# Side-chain variants of a minibinder against a thioesterase domain-containing protein

Target, a thioesterase domain-containing protein: MSHRPFHESFNLLVDNIPYMKAIGAYYVGCTPEGVSLCLPYRDDLVGDPHTRVIAGGVVTAVLDHACGMSVWDALDEFKPIATLDLRIDYMRPAVPDRDLIVTARCYRLTHTVGFVRGFAYDERMDDPVAAAQSAFIISHPSLKAREIH

Starting minibinder, 83 residues: HHLTPEEEQALLQLFIDFLKQVLDMLREHFPGEGPEEGKFIAFYFGYEEGGKSKVPFFNLNSIKALEDHLNEVKKAGKPPFLN

Here is the predicted structure of the unmutated complex.
Amino acid sequence: MSHRPFHESFNLLVDNIPYMKAIGAYYVGCTPEGVSLCLPYRDDLVGDPHTRVIAGGVVTAVLDHACGMSVWDALDEFKPIATLDLRIDYMRPAVPDRDLIVTARCYRLTHTVGFVRGFAYDERMDDPVAAAQSAFIISHPSLKAREIH
Amino acid sequence: HHLTPEEEQALLQLFIDFLKQVLDMLREHFPGEGPEEGKFIAFYFGYEEGGKSKVPFFNLNSIKALEDHLNEVKKAGKPPFLN
Repeated sequence: MSHRPFHESFNLLVDNIPYMKAIGAYYVGCTPEGVSLCLPYRDDLVGDPHTRVIAGGVVTAVLDHACGMSVWDALDEFKPIATLDLRIDYMRPAVPDRDLIVTARCYRLTHTVGFVRGFAYDERMDDPVAAAQSAFIISHPSLKAREIH
Repeated sequence: HHLTPEEEQALLQLFIDFLKQVLDMLREHFPGEGPEEGKFIAFYFGYEEGGKSKVPFFNLNSIKALEDHLNEVKKAGKPPFLN
């Protein structure tokens, strides 16, 4: 498993984001397959108490955050980024009482866009609960603030 | 180290320019009012200060909200994530 000094602060990129902290999401690690976060199961994250399934909006938020972190992983640098588009296909409900793993990988960079593929799964990545296709805007290299460092 | 007034204004201009870049790219991507209902624009504005990386985070839910935020930042004349 590859470890780079840049990744040493990735847990803080989750822990210091109020929404991620509130839902209990945490950074697992980075591998060639991508950046991984874990969302431990909690009853207060359930959308419909009858089914006890985690709310789709919570899954969306963790997927988006993991996708953004994967762009920084690919850049090996903290540049300003913003969501351009996030499309999520939900294949099945997450099984109650199981933790959810989200893994996202930036598979193509241009000067201004990072293209990302992500999966949310409660057991194996090849049987996902949800799959994301995303694009992130990356600050253009000519923006002046990079020049003050 | 703390930012000098000149460094603060350079950071403000970078923030404004990035918001303009995002607006332009979102308008081309979503020719209407922006992302579909229920989606949001997550901003991660990374910069360096005194050798430490800082990443203020913002959520906006429409191109309109982004335009309003940009106008507010221009009027305030300082980065919203300092102090």

The site centres on a target strand running from Ile81 to Leu86. The binder's first strand pairs with it through backbone hydrogen bonds, while its first helix lies across target Ala82, Leu84 and the segment from Ile137 to His140. Nearby, the target presents helical residues Asp64, His65 and Trp72 and a loop carrying Phe78, Lys79 and Pro80. All structures and binding effects described here are computed, not measured. Each variant makes one mutation in the running best, the highest-ranked binder so far.

1. Should Ala42 be changed to Ser, recognition of the target is predicted to improve greatly. In the binder's first strand, Ala42 hydrogen-bonds to target Thr83 through its backbone. Serine keeps those bonds and adds one to target Asp64. A small hydroxyl that reaches a carboxylate without disturbing the strand pairing is the likely benefit, although packing also shifts elsewhere. Ser42 is carried forward.

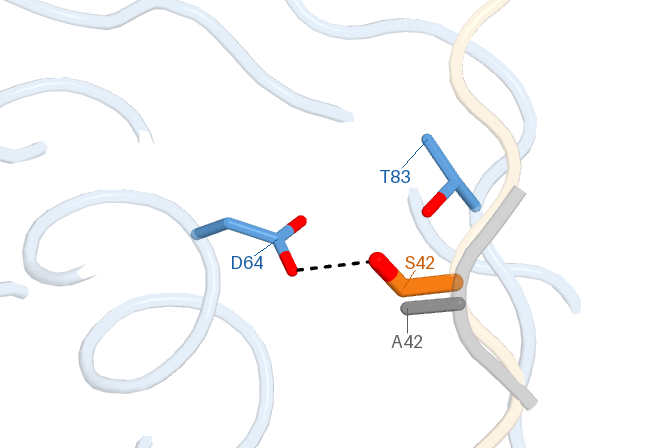
Ala42 to Ser, with the old side chain in gray, the new one in orange, and target Asp64 and Thr83 in blue. Here and below, any dashes link polar atoms that lie close in one sampled model; a bond that most other predictions lack is treated as absent in the text.

2. Gln21 to Arg is a large predicted regression from the running best. From the binder's first helix, Gln21 rests against target Ile137 and Ser139 and hydrogen-bonds to the backbone of Ile138 and His140. The arginine variant cannot be placed reliably on the target, so its contacts are unknown. Plausibly, the longer, charged side chain cannot replace an amide that both donates and accepts hydrogen bonds.

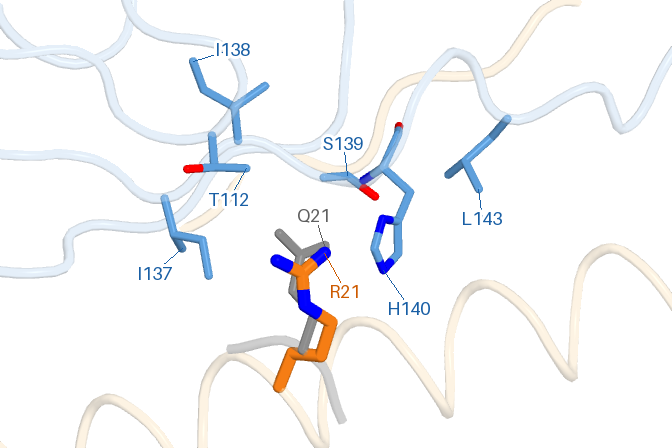
Gln21 to Arg, beside target Ile137, Ile138, Ser139 and His140.

3. Modelling places His29 to Tyr about level with the running best. Both rings lie against target Leu84 from the binder's first helix. The larger ring finds no new partner, which may explain why the exchange matters so little. His29 stays.

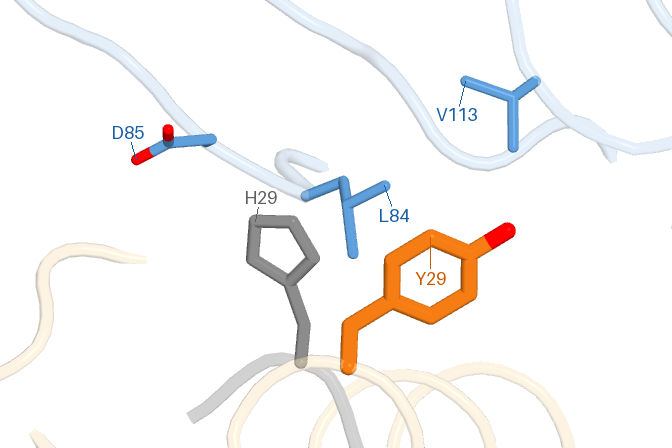
His29 to Tyr, with target Leu84, Asp85 and Val113.

4. Should Leu26 be changed to Ile, recognition is expected to deteriorate sharply. Leucine on the binder's first helix packs against target Leu84, whereas isoleucine only grazes Thr83, Leu84 and Ile137. Binder Phe30 also loses target Asp85, and binder Tyr44 loses target Ile17. The two side chains are the same size, but isoleucine branches nearer the backbone and probably puts its bulk where this surface cannot use it.

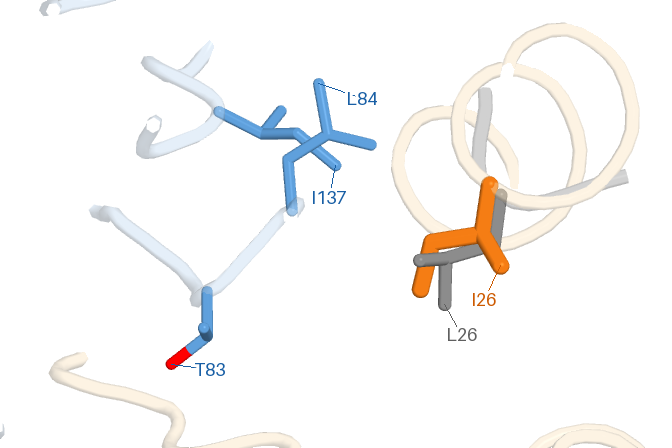
Leu26 to Ile, near target Thr83, Leu84 and Ile137.

5. Ile41 to Ser is a predicted step down from the running best. Ile41, in the binder's first strand, hardly meets target Thr83, while serine hydrogen-bonds to that residue's backbone. Binder Lys39 gains a salt bridge to target Asp85, but binder Phe40 comes away from target Asp64. The new polar contacts may not repay the lost packing and the removal of a good strand-forming residue.

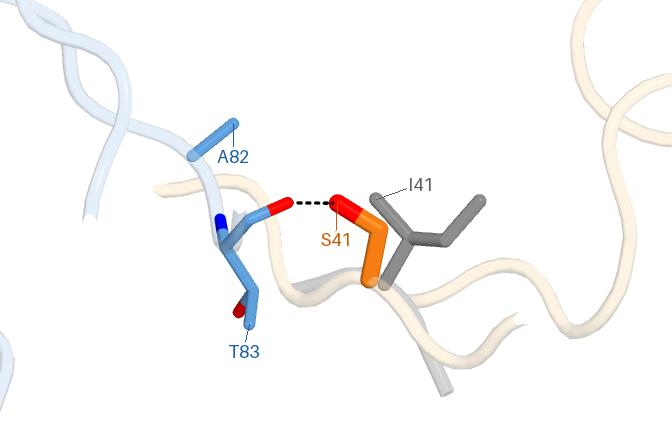
Ile41 to Ser, alongside target Ala82 and Thr83.

6. The computed ranking puts Glu48 to Phe far below the running best. In the binder's second strand, glutamate only brushes target Phe78, and phenylalanine packs against it. Other contacts rearrange: binder Phe18 replaces Gln21 against target Ile137, for example, and binder Phe30 and Tyr44 lose target Asp85 and Ile17, respectively. These mixed changes do not clearly explain so large a fall.

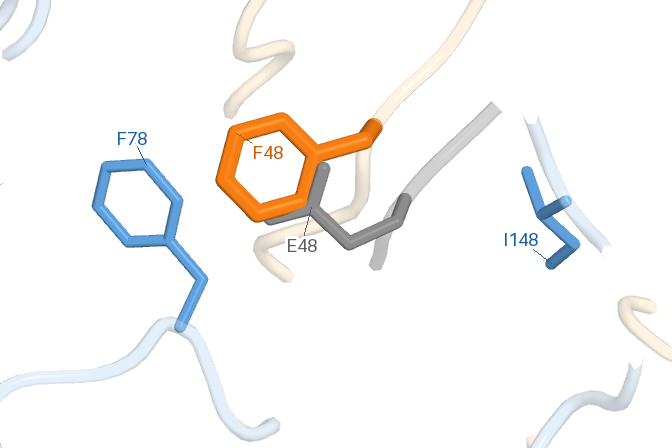
Glu48 to Phe, with target Phe78 and Ile148.

7. If Ser42 is changed to Gln, predicted recognition deteriorates greatly. The backbone bonds to target Thr83 survive, but glutamine merely leans on target Asp64 where serine forms a hydrogen bond, and binder Tyr44 loses target Phe136. Taken with the alanine result, this suggests that the position needs a hydrogen-bond donor on a short side chain. Alanine has no such donor, and glutamine probably carries its own too far out.

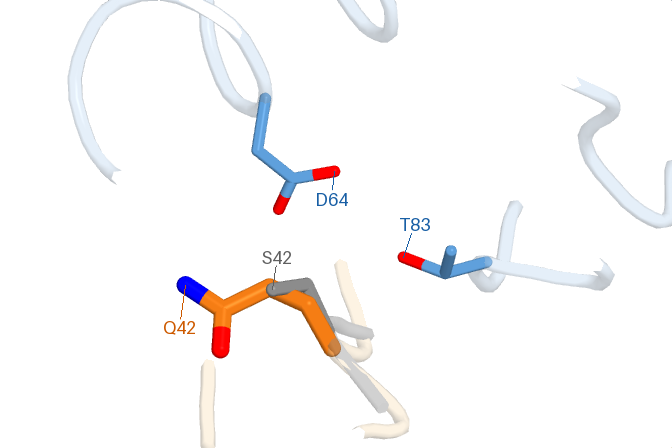
Ser42 to Gln, beside target Asp64 and Thr83.

8. Met25 to Leu is, by prediction, a large regression from the running best. Methionine extends from the binder's first helix to both Thr112 and Ile137 of the target. Leucine keeps only Ile137, and binder Phe30 and Tyr44 lose their respective contacts with target Asp85 and Ile17. Although also hydrophobic, the shorter, branched side chain seems unable to span the same gap.

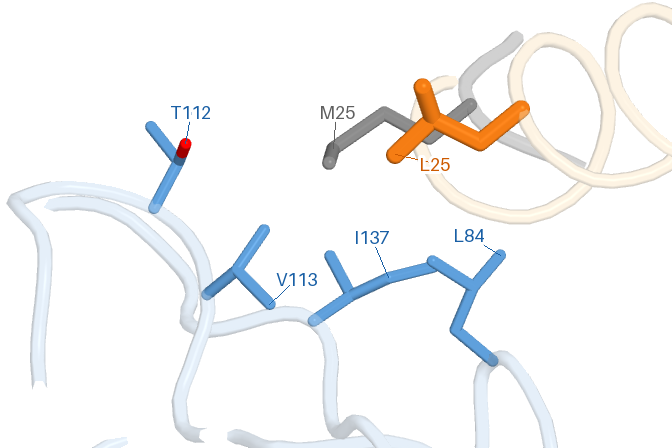
Met25 to Leu, among target Leu84, Thr112, Val113 and Ile137.

9. Modelling ranks Gly46 to Pro above the running best. Glycine in this binder loop scarcely touches target Phe78, Lys79 and Pro80, whereas proline packs against them and against Trp72. Binder Tyr44 loses target Phe136 and binder Ser53 loses target Phe78, but the added nonpolar surface, perhaps helped by a stiffer loop, appears to outweigh this. Pro46 is carried forward with Ser42.

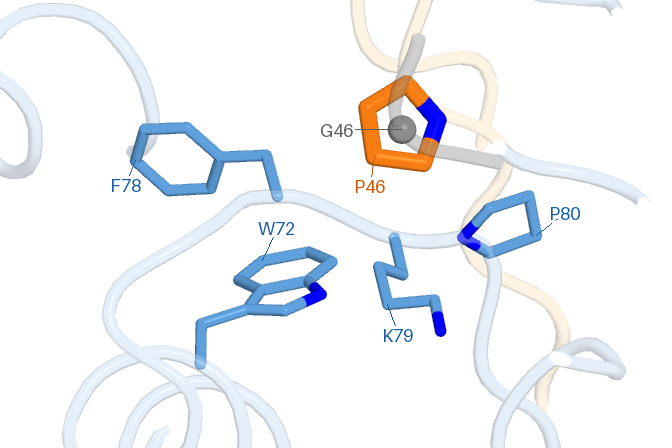
Gly46 to Pro, with target Trp72, Phe78, Lys79 and Pro80.

10. Should Pro46 be changed to Val, recognition is expected to continue essentially unaltered. Valine gives up target Trp72 but still covers Phe78, Lys79 and Pro80. The advantage over glycine therefore seems to come from setting a compact nonpolar side chain against this target loop, with no special need for the proline ring. Pro46 stays.

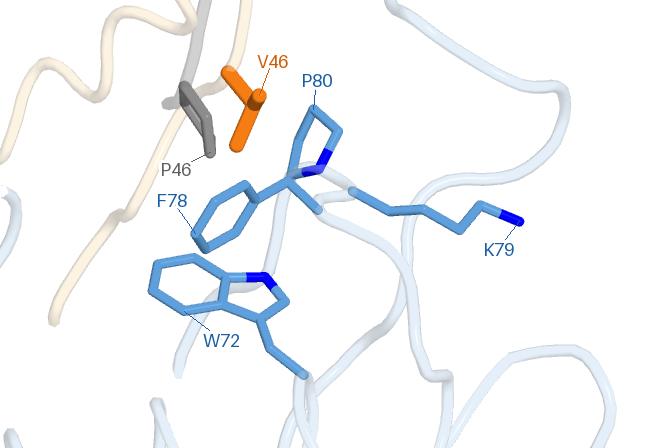
Pro46 to Val, with target Trp72, Phe78, Lys79 and Pro80.

11. Met25 to Phe is a steep predicted decline from the running best. The ring keeps target Ile137 and reaches Leu84 and Val113, but it loses Thr112. Meanwhile binder Leu26 and His29 both come off target Leu84, and binder Phe30 comes off target Asp85. The rigid ring apparently makes its contacts at the expense of its neighbours.

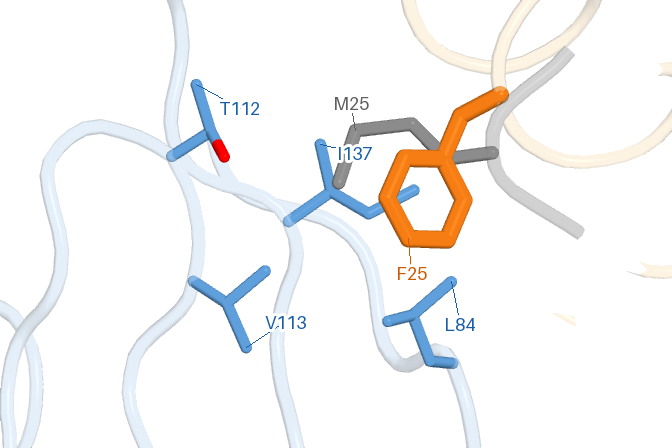
Met25 to Phe, among target Leu84, Thr112, Val113 and Ile137.

12. The computed ranking places Met25 to Ile below the running best. Isoleucine holds target Ile137 without reaching Thr112. Among other shifts, binder Gln21 trades its hydrogen bond to the backbone of target Ile138 for one to Ser139, and binder Leu26 gains target Ile137, which may soften the loss. Leucine, phenylalanine and isoleucine all forfeit target Thr112, suggesting that methionine's slender, flexible reach is what suits this spot.

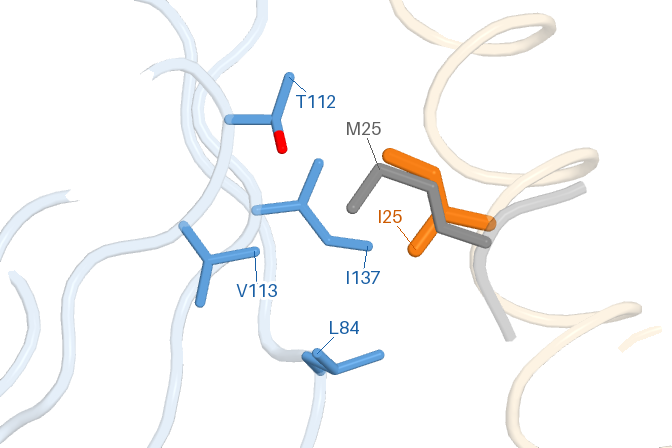
Met25 to Ile, among target Leu84, Thr112, Val113 and Ile137.

13. If Leu14 is changed to Gln, predicted recognition remains about the same. This residue of the binder's first helix touches target Leu143 in the starting design but has no persistent partner in the running best, and glutamine finds none either. The position appears peripheral enough to accept a polar side chain. Leu14 stays.

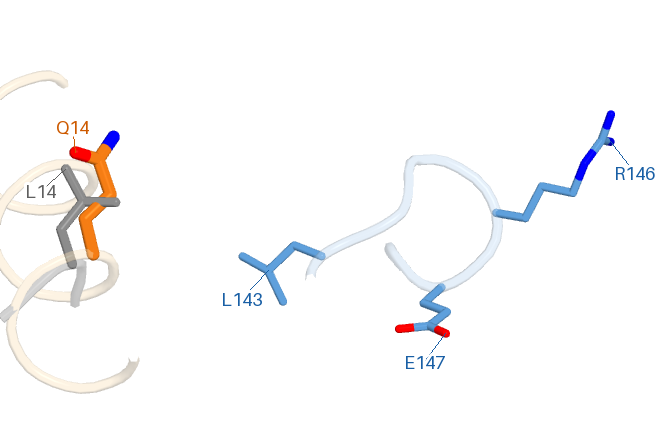
Leu14 to Gln, with target Leu143, Arg146 and Glu147.

14. Val55 to Trp brings no appreciable predicted change from the running best. From a binder loop, valine contacts target Leu13, while tryptophan also spreads over Leu12, Asn16, Trp72 and Phe78. The contacts do not explain why this wider footprint earns nothing, and Val55 is kept.

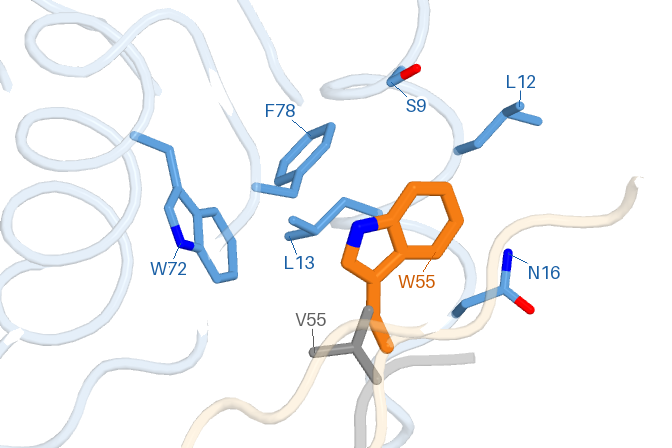
Val55 to Trp, near target Leu12, Leu13, Asn16, Trp72 and Phe78.

15. Modelling puts His29 to Ala roughly level with the running best. Alanine all but loses the contact with target Leu84, but binder Phe30 now packs there and may compensate. Since histidine, tyrosine and alanine fare alike, a ring at this position seems dispensable. His29 is retained.

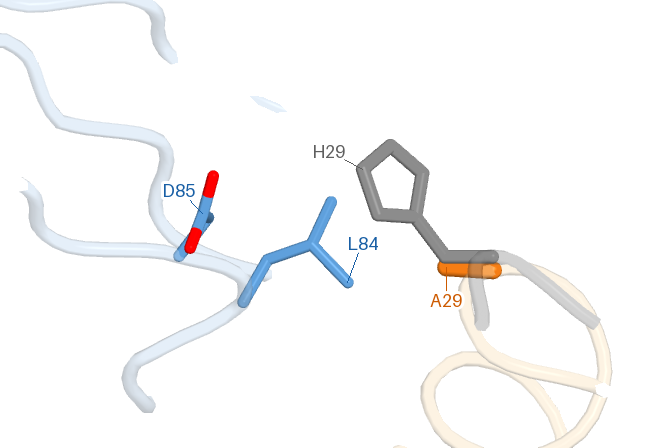
His29 to Ala, beside target Leu84 and Asp85.

16. Should Lys20 be changed to Glu, recognition is predicted to stay much as it is. Neither side chain makes lasting contact with the target from this position in the binder's first helix, which is probably why even a charge reversal is tolerated. Lys20 stays.

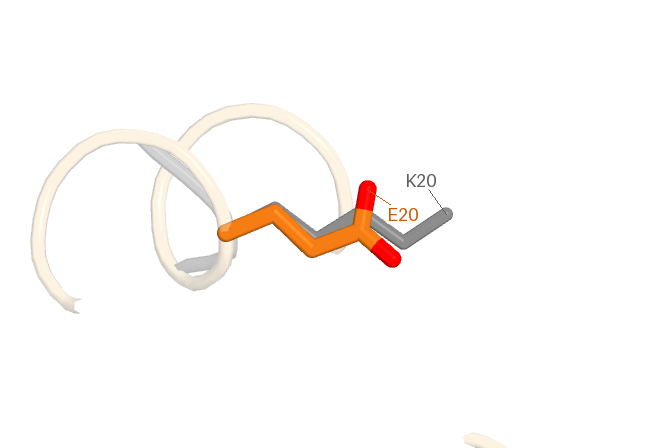
Lys20 to Glu, with no target residue close enough to be drawn.

17. Ser53 to Asp amounts to no real predicted change from the running best. In the binder's third strand, Ser53 makes a backbone hydrogen bond with target Asn16. Aspartate lacks it and only skims target Ser9, Leu12 and Phe78, while binder Tyr44 loses a hydrogen bond to target Asp64. Neither bond appears essential, and the mutation is not carried forward.

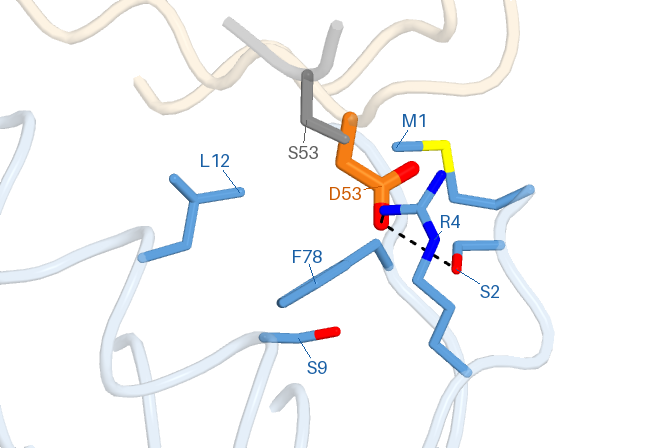
Ser53 to Asp, near target Ser9, Leu12 and Phe78.

The best design overall combines Ala42 to Ser with Gly46 to Pro. It ranks far above the start in predicted binding, and its interface is modelled with confidence.

Final sequence: HHLTPEEEQALLQLFIDFLKQVLDMLREHFPGEGPEEGKFISFYFPYEEGGKSKVPFFNLNSIKALEDHLNEVKKAGKPPFLN

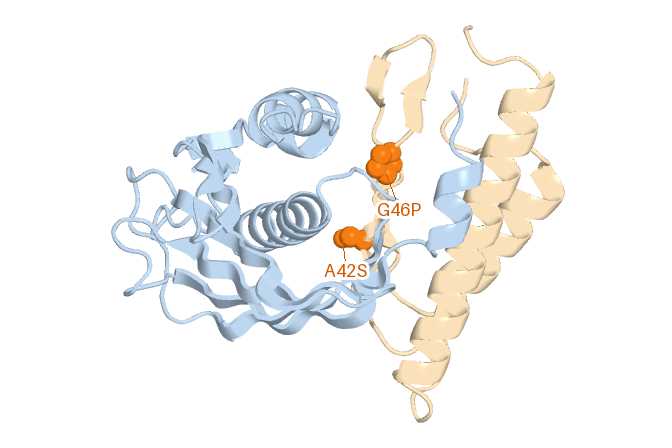
The whole final complex, with the target in pale blue, the binder in pale orange and the side chains that differ from the start as orange spheres.

Against this target, the predictions favor a binder strand paired with target Ile81 and Thr83. On that strand, position 42 does best with serine, a short donor for target Asp64, while binder Tyr44, which is not varied here, lies against target His65 and Trp72. Binder position 41 prefers isoleucine to serine, and position 46 calls for a compact nonpolar residue, proline or valine, against the target loop from Phe78 to Pro80.

On the binder's first helix, they favor the amide of Gln21 for the target backbone at Ile138 and His140, flexible Met25 to span target Thr112 and Ile137, and Leu26 against target Leu84. Binder positions 14, 20, 29, 53 and 55 tolerate the substitutions tried. The binder residues to avoid, as far as the predictions go, are arginine at 21, branched or aromatic side chains at 25, isoleucine at 26, glutamine at 42 and phenylalanine at 48. At the centre of this site, side-chain length and shape appear to matter more than added contact.